The target was a putative restriction endonuclease domain-containing protein: MTSEEFYTFCQDNPTYKFERDPDGRIFVMPNTGGKTGIRNSKLNLRVGIWNEQTNAGEVFDSSTAFDLPDGSTRSPDVAWVSRERWDALTEQQQEKFPPVCPDFVIELLRADVRSPSDSLSVTKKKMTDVWIKNGCRLAWLIDPKSQTTHIFRANGEIQIIEGFDKSLSGETVLPGFTLTL

The starting antibody Fv, with its heavy chain (HC) and light chain (LC) each numbered sequentially, was: VH: QVQLQQSGPRLVRPSQTLSLTCAISGDSDSDEFVAWSWIRQSPSRGLEWLGRTVPKLKGLNDYAVSVKSRITVNPDTSRNQFTLQLNSVTPEDTALYYCARTRHHGYDFGNYYLDYWGQGTLVTVSS VL: QSALTQPASVSGSPGQSITISCTGTSSDVGRYDYFNWYQQHPDKAPKVLLYEDSKRPSGVSSRFSGSKSGNTASLTISGLQAEDQADYHCSSHTSGLRLVFGGGTKLTVL

All structures and binding changes described here were computed, and none was checked by experiment.

## Round 1

HC K58Y and HC F109P together were predicted to weaken binding greatly. In the starting design, the first template, HC K58 in CDR-H2 lay against target D12 and made a backbone hydrogen bond to target N13. HC F109 in CDR-H3 rested on target I26 and V28 and paired its backbone with that of I26. The variant could not be docked reliably. Proline lacks an amide hydrogen and restricts the backbone, so it may have disrupted that pairing, but neither edit was tested alone. Both were dropped.

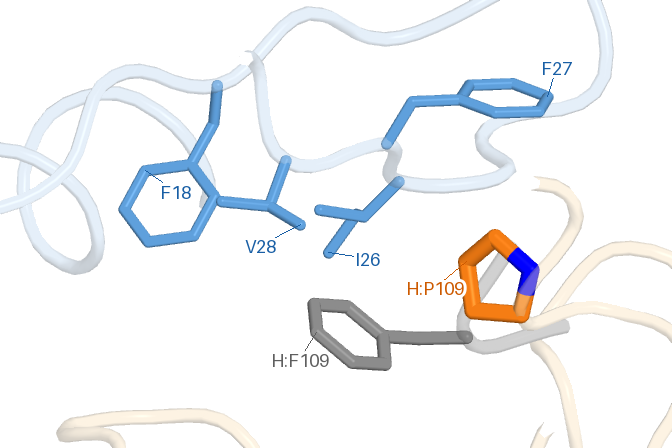
HC F109P near target F18, I26, F27 and V28, with the variant laid onto the earlier pose, the old side chain gray, the new one orange and target residues blue. Each close-up shows one of several predicted models, with close polar atoms joined by dashes; the description keeps to bonds found in a majority of the models.

## Round 2

Predicted affinity fell with HC G59L and HC L60V, neighbors in CDR-H2. HC G59 had only grazed target F9, while HC L60 packed against it. The variant's placement was too uncertain to show new contacts. Replacing glycine adds bulk and limits how a loop can bend, and valine reaches less far than leucine, so either edit could have contributed. The template stayed as it was.

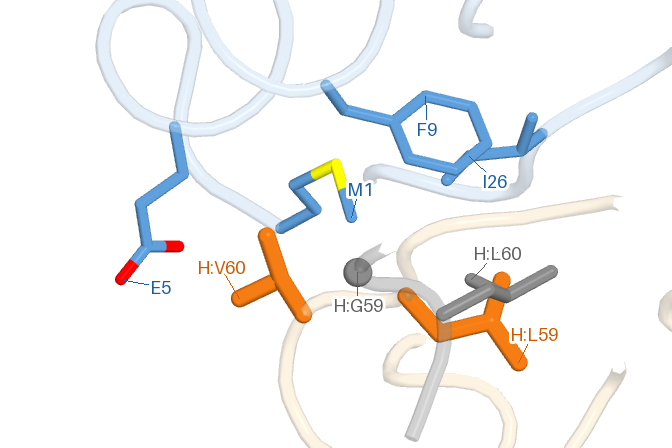
HC G59L and HC L60V, laid onto the earlier pose, beside target M1, E5, F9 and I26.

## Round 3

HC E32W, in CDR-H1, was predicted to weaken binding. The glutamate had both hydrogen-bonded to target Y16 and packed against it, whereas the tryptophan variant gave no dependable pose. A bulky indole cannot accept a hydrogen bond as a carboxylate does, which may explain the loss. HC E32 was retained.

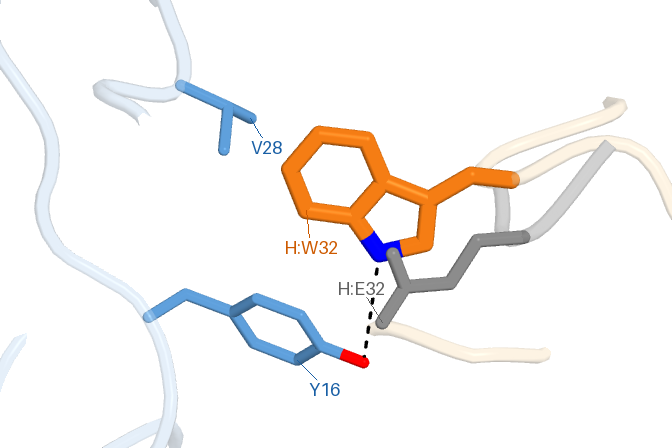
HC E32W with target Y16 and V28.

## Round 4

Pairing HC G59L with LC D33G made predicted affinity fall sharply. In the template, HC G59 brushed target F9, and LC D33 in CDR-L1 formed a salt bridge with target R25. No trustworthy model of the new complex emerged, but glycine has no charged side chain to offer an arginine. Losing the bridge was a plausible cost, although its share could not be separated from that of HC G59L. Neither edit was kept.

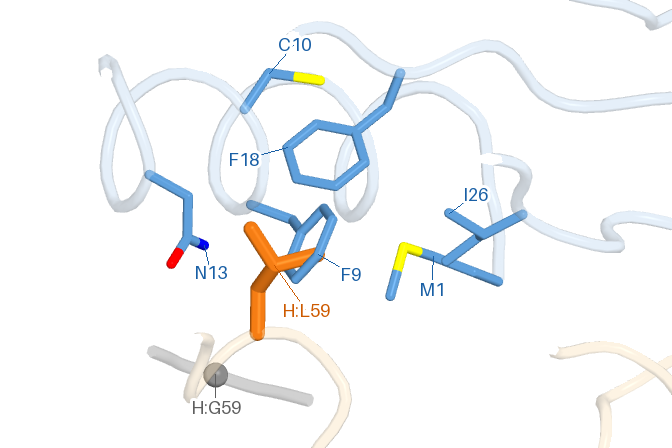
HC G59L, laid onto the earlier pose, among target M1, F9, C10, N13, F18 and I26.

## Round 5

HC F33L with LC L97G was predicted to strengthen binding. In CDR-H1, HC L33 packed against target Y16 and V28 just as the phenylalanine had, so those contacts needed no aromatic ring. In CDR-L3, LC L97 had leaned on target R25, which glycine hardly reached. HC Y107 also lost its packing against target S115.

These contacts did not explain the gain, and neither edit could take the credit alone. The double variant became the template.

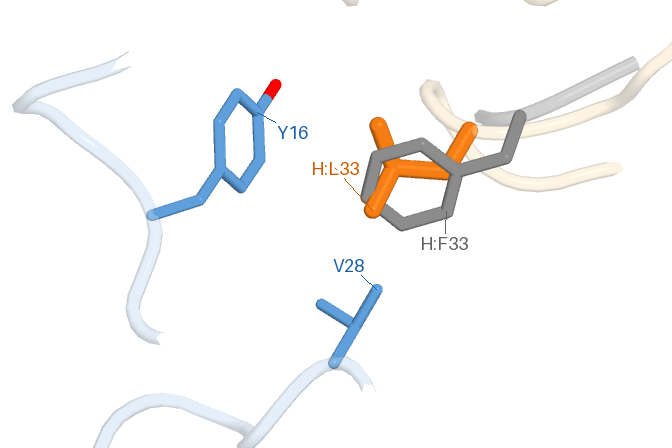
HC F33L beside target Y16 and V28.

## Round 6

Predicted affinity rose with HC F109L. In the current template, the phenylalanine made its backbone hydrogen bond with target I26 but packed only against target V28. Leucine preserved the bond and packed against both residues. They lie on the same face of a target strand, and a flexible aliphatic side chain probably settled between them better than a flat ring. The edit was carried forward.

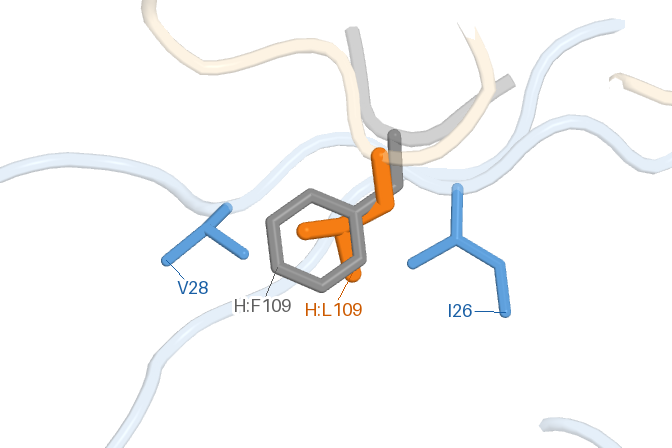
HC F109L with target I26 and V28.

## Round 7

LC H93S left predicted affinity essentially unchanged. Histidine and serine at this CDR-L3 position each made only glancing contact with target R25, suggesting that neither side chain contributed much. The template kept its histidine.

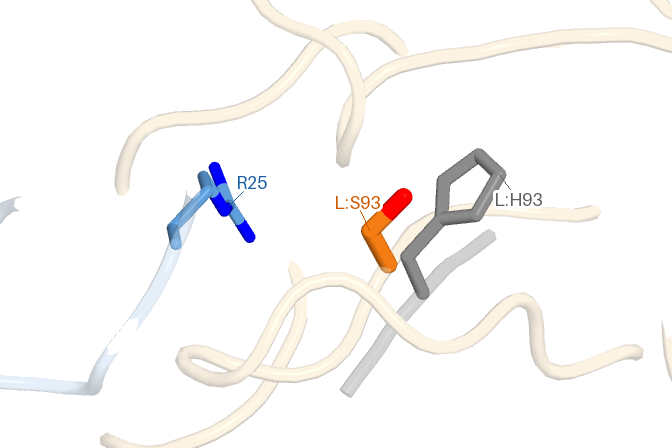
LC H93S near target R25.

## Round 8

HC G106A and HC D108E, both in CDR-H3, were predicted to weaken binding. HC position 106 had no lasting target contact before or after. HC D108 had formed a salt bridge with target R25 and packed against both R25 and target F27. Glutamate kept the bridge and the F27 contact but not the packing against R25, and LC T94 lost its backbone hydrogen bond to that arginine.

The longer acid may have disturbed the arrangement around R25, though alanine could also have strained the loop. Both edits were discarded.

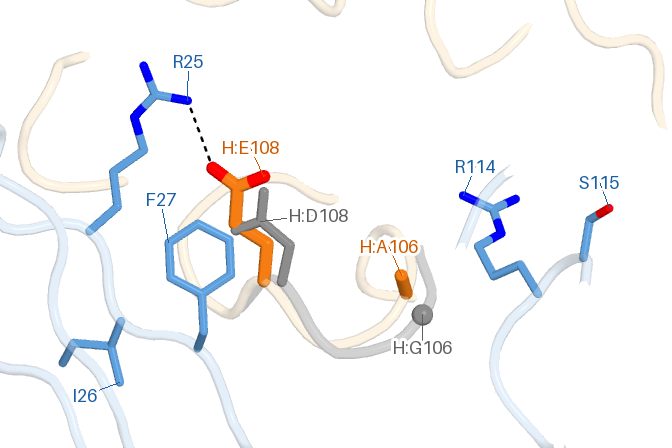
HC D108E and HC G106A with target R25, I26, F27, R114 and S115.

## Round 9

With HC L60A, predicted binding stayed about the same. Alanine still packed against target F9, and HC K58 picked up a contact with target D12. A small nonpolar side chain apparently sufficed here, or the added contact offset a loss. The template retained HC L60.

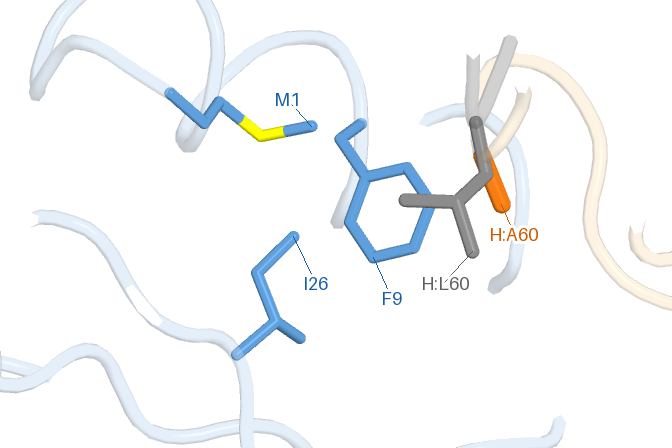
HC L60A beside target M1, F9 and I26.

## Round 10

Predicted affinity fell when LC D33Q and LC G97W were combined. The neutral glutamine gave up the salt bridge to target R25 and scarcely touched it. Tryptophan packed against target R25 and I26, where glycine had made little contact. Meanwhile, LC T94 and LC S95 lost their backbone hydrogen bonds to R25, and LC S95 no longer rested on target D23. The added packing seemingly could not repay the polar losses, whichever edit caused them. The pair was set aside.

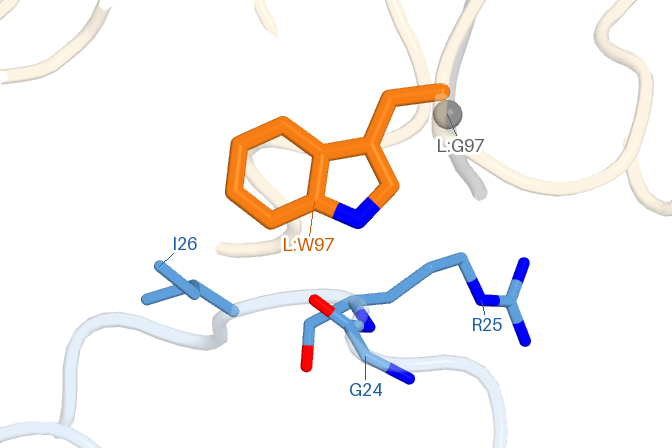
LC G97W with target G24, R25 and I26.

## Round 11

HC G110K was predicted to weaken binding severely. This CDR-H3 glycine had made a backbone hydrogen bond to target R25, whereas lysine merely skimmed target R25 and I26. The bond from LC T94 to R25 and the packing of LC S95 against target D23 also disappeared. A long, positive side chain probably crowded or repelled the arginine, and the loop may have needed glycine's flexibility. HC G110 stayed.

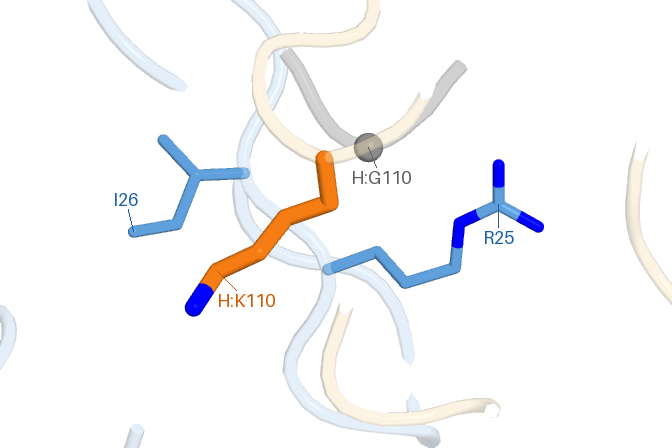
HC G110K near target R25 and I26.

## Round 12

HC L109V lowered predicted affinity. Valine maintained the backbone hydrogen bond and packing with target I26 but lost contact with target V28. Together with round 6, this suggested that the side chain did best when it engaged both residues, and that valine was too short to do so. Leucine remained in the template.

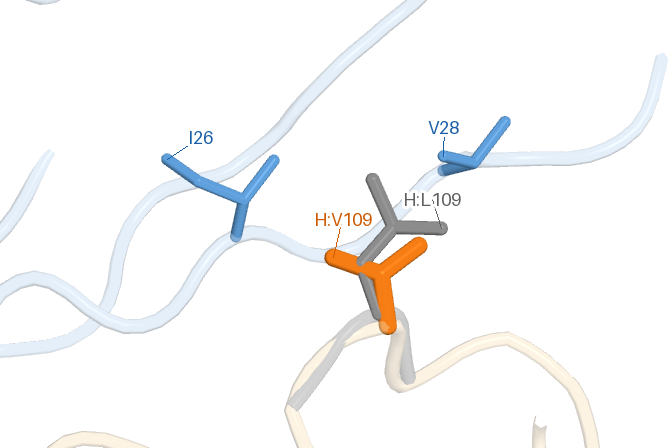
HC L109V with target I26 and V28.

## Round 13

Predicted affinity fell steeply with HC L57G. This CDR-H2 leucine had nestled among target F9, N13, Y16 and F18, while glycine only brushed F9 and N13. Removing the side chain likely left a largely aromatic patch unfilled. Packing gained elsewhere, by HC E32 on target Y16, HC L60 on target I26 and LC Y34 on target P116, did not compensate. The edit was rejected.

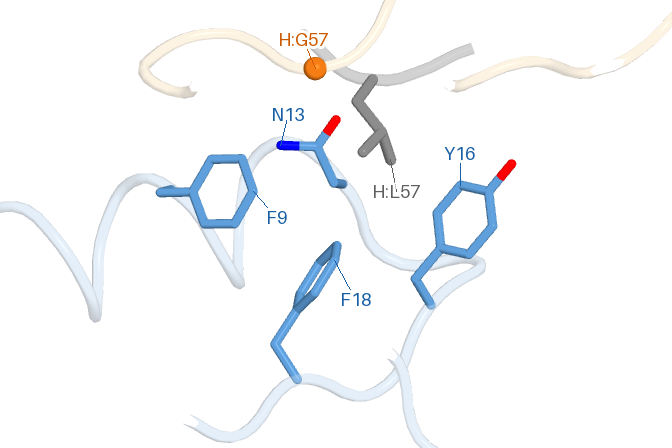
HC L57G among target F9, N13, Y16 and F18.

## Round 14

HC Y107F with HC D108H was predicted to weaken binding. HC F107 kept the tyrosine's backbone pairing with target V28 and its packing against target P30, but lost target S115. HC H108 still lay against target F27 but had neither the salt bridge nor the packing with target R25, and LC T94 again lost its hydrogen bond to R25. The missing hydroxyl, the missing charge or both may have been responsible. The template was unchanged.

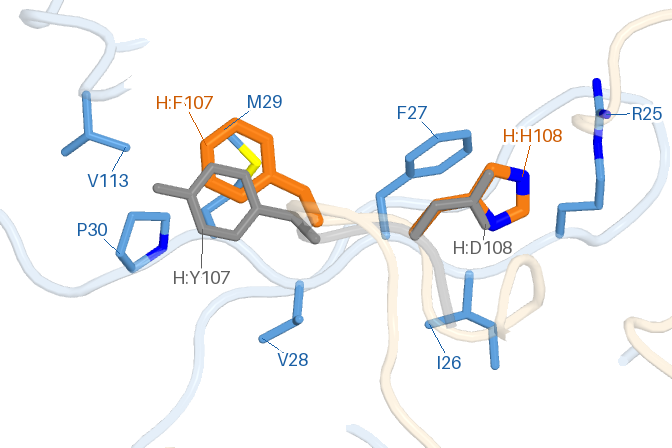
HC Y107F and HC D108H with target R25 through P30 and V113.

## Round 15

HC V54F raised predicted affinity. Neither valine nor phenylalanine at this CDR-H2 position touched the target consistently, but HC L60 gained packing against target I26, and HC Y107 against target M29 and S117. The effect was therefore probably indirect, perhaps because the larger ring supported the loops in a better-fitting shape. The edit joined the template.

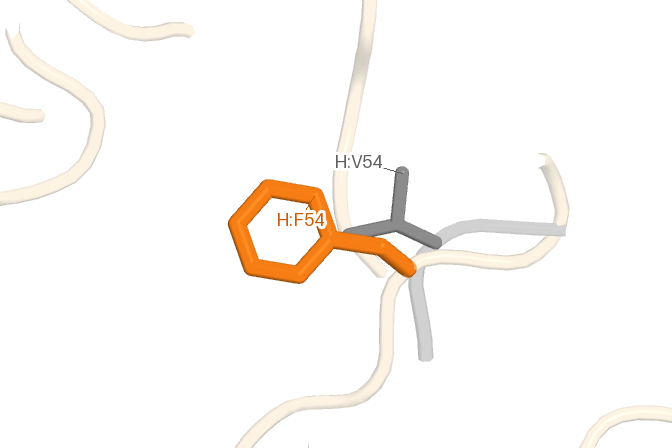
HC V54F, with no target residue close enough to be drawn.

## Round 16

HC L109Y and LC H93Q brought a large fall in predicted affinity. The antibody shifted on the target. HC Y109 lost leucine's backbone bond to target I26 and its packing against I26 and V28, and only grazed target F27. LC Q93 lost even the histidine's faint contact with target R25. HC Y107 gave up its backbone bond with target V28 and its packing against target S115 and S117.

New packing of HC Y107 against target R110 and a salt bridge from LC R31 to target D23 did not make up the difference. Since LC position 93 had tolerated serine, the bulky, polar tyrosine was the likelier cause, though it was not tested alone. Neither edit was adopted.

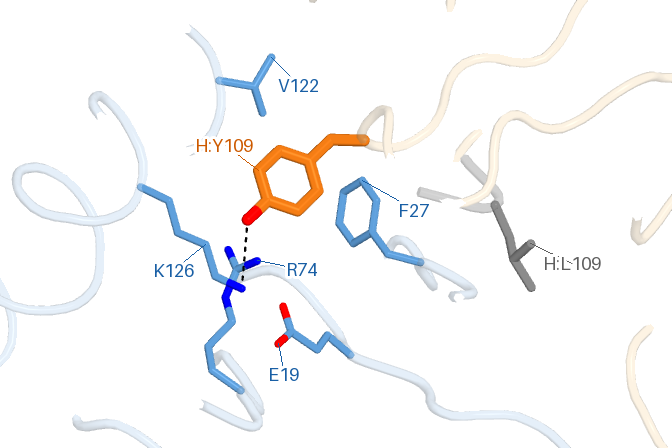
HC L109Y, with the old binder laid onto the new pose, near target E19, F27, R74, V122 and K126.

## The final design

The best design overall was the template from round 15, carrying HC F33L, HC V54F, HC F109L and LC L97G. It was predicted to bind far more strongly than the start, and its interface was modelled with confidence.

Its sequence was: VH: QVQLQQSGPRLVRPSQTLSLTCAISGDSDSDELVAWSWIRQSPSRGLEWLGRTFPKLKGLNDYAVSVKSRITVNPDTSRNQFTLQLNSVTPEDTALYYCARTRHHGYDLGNYYLDYWGQGTLVTVSS VL: QSALTQPASVSGSPGQSITISCTGTSSDVGRYDYFNWYQQHPDKAPKVLLYEDSKRPSGVSSRFSGSKSGNTASLTISGLQAEDQADYHCSSHTSGGRLVFGGGTKLTVL

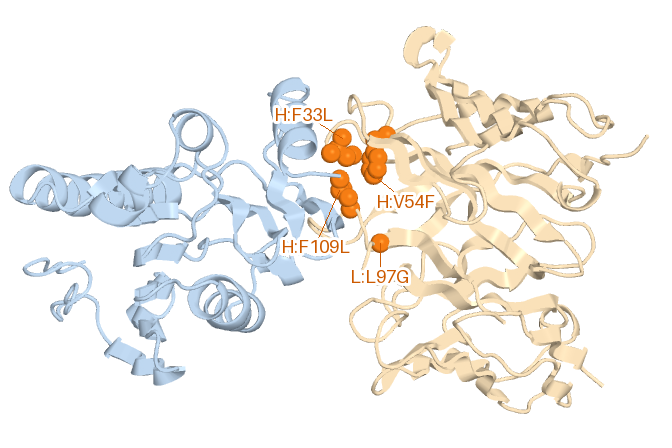
The whole final complex, with the target pale blue, the binder pale orange and the side chains that differ from the start as orange spheres.

## What the predictions favored

The predictions favored a CDR-H3 that paired its backbone with the target strand, through HC Y107 to target V28 and HC L109 to target I26. Leucine was the best side chain tried at HC 109, covering both residues. The tyrosine at HC 107 also reached target M29, P30, S115, S117 and D118, hydrogen-bonding to the last.

Around target R25, they favored aspartates at HC 108 and LC 33, with backbone hydrogen bonds from HC G110, LC T94 and LC S95. The target's aromatic patch was best served by a nonpolar side chain at HC 57, where leucine was flanked by HC L33 and the more tolerant HC L60. Phenylalanine at HC 54 appeared to help without direct contact.

The changes to avoid, by these predictions, were stripping the side chain from HC 57, shortening HC 109 to valine, and placing lysine at HC 110 or tryptophan at HC 32. Paired edits also argued, less directly, against replacing either aspartate, against leucine at HC 59, and against proline or tyrosine at HC 109.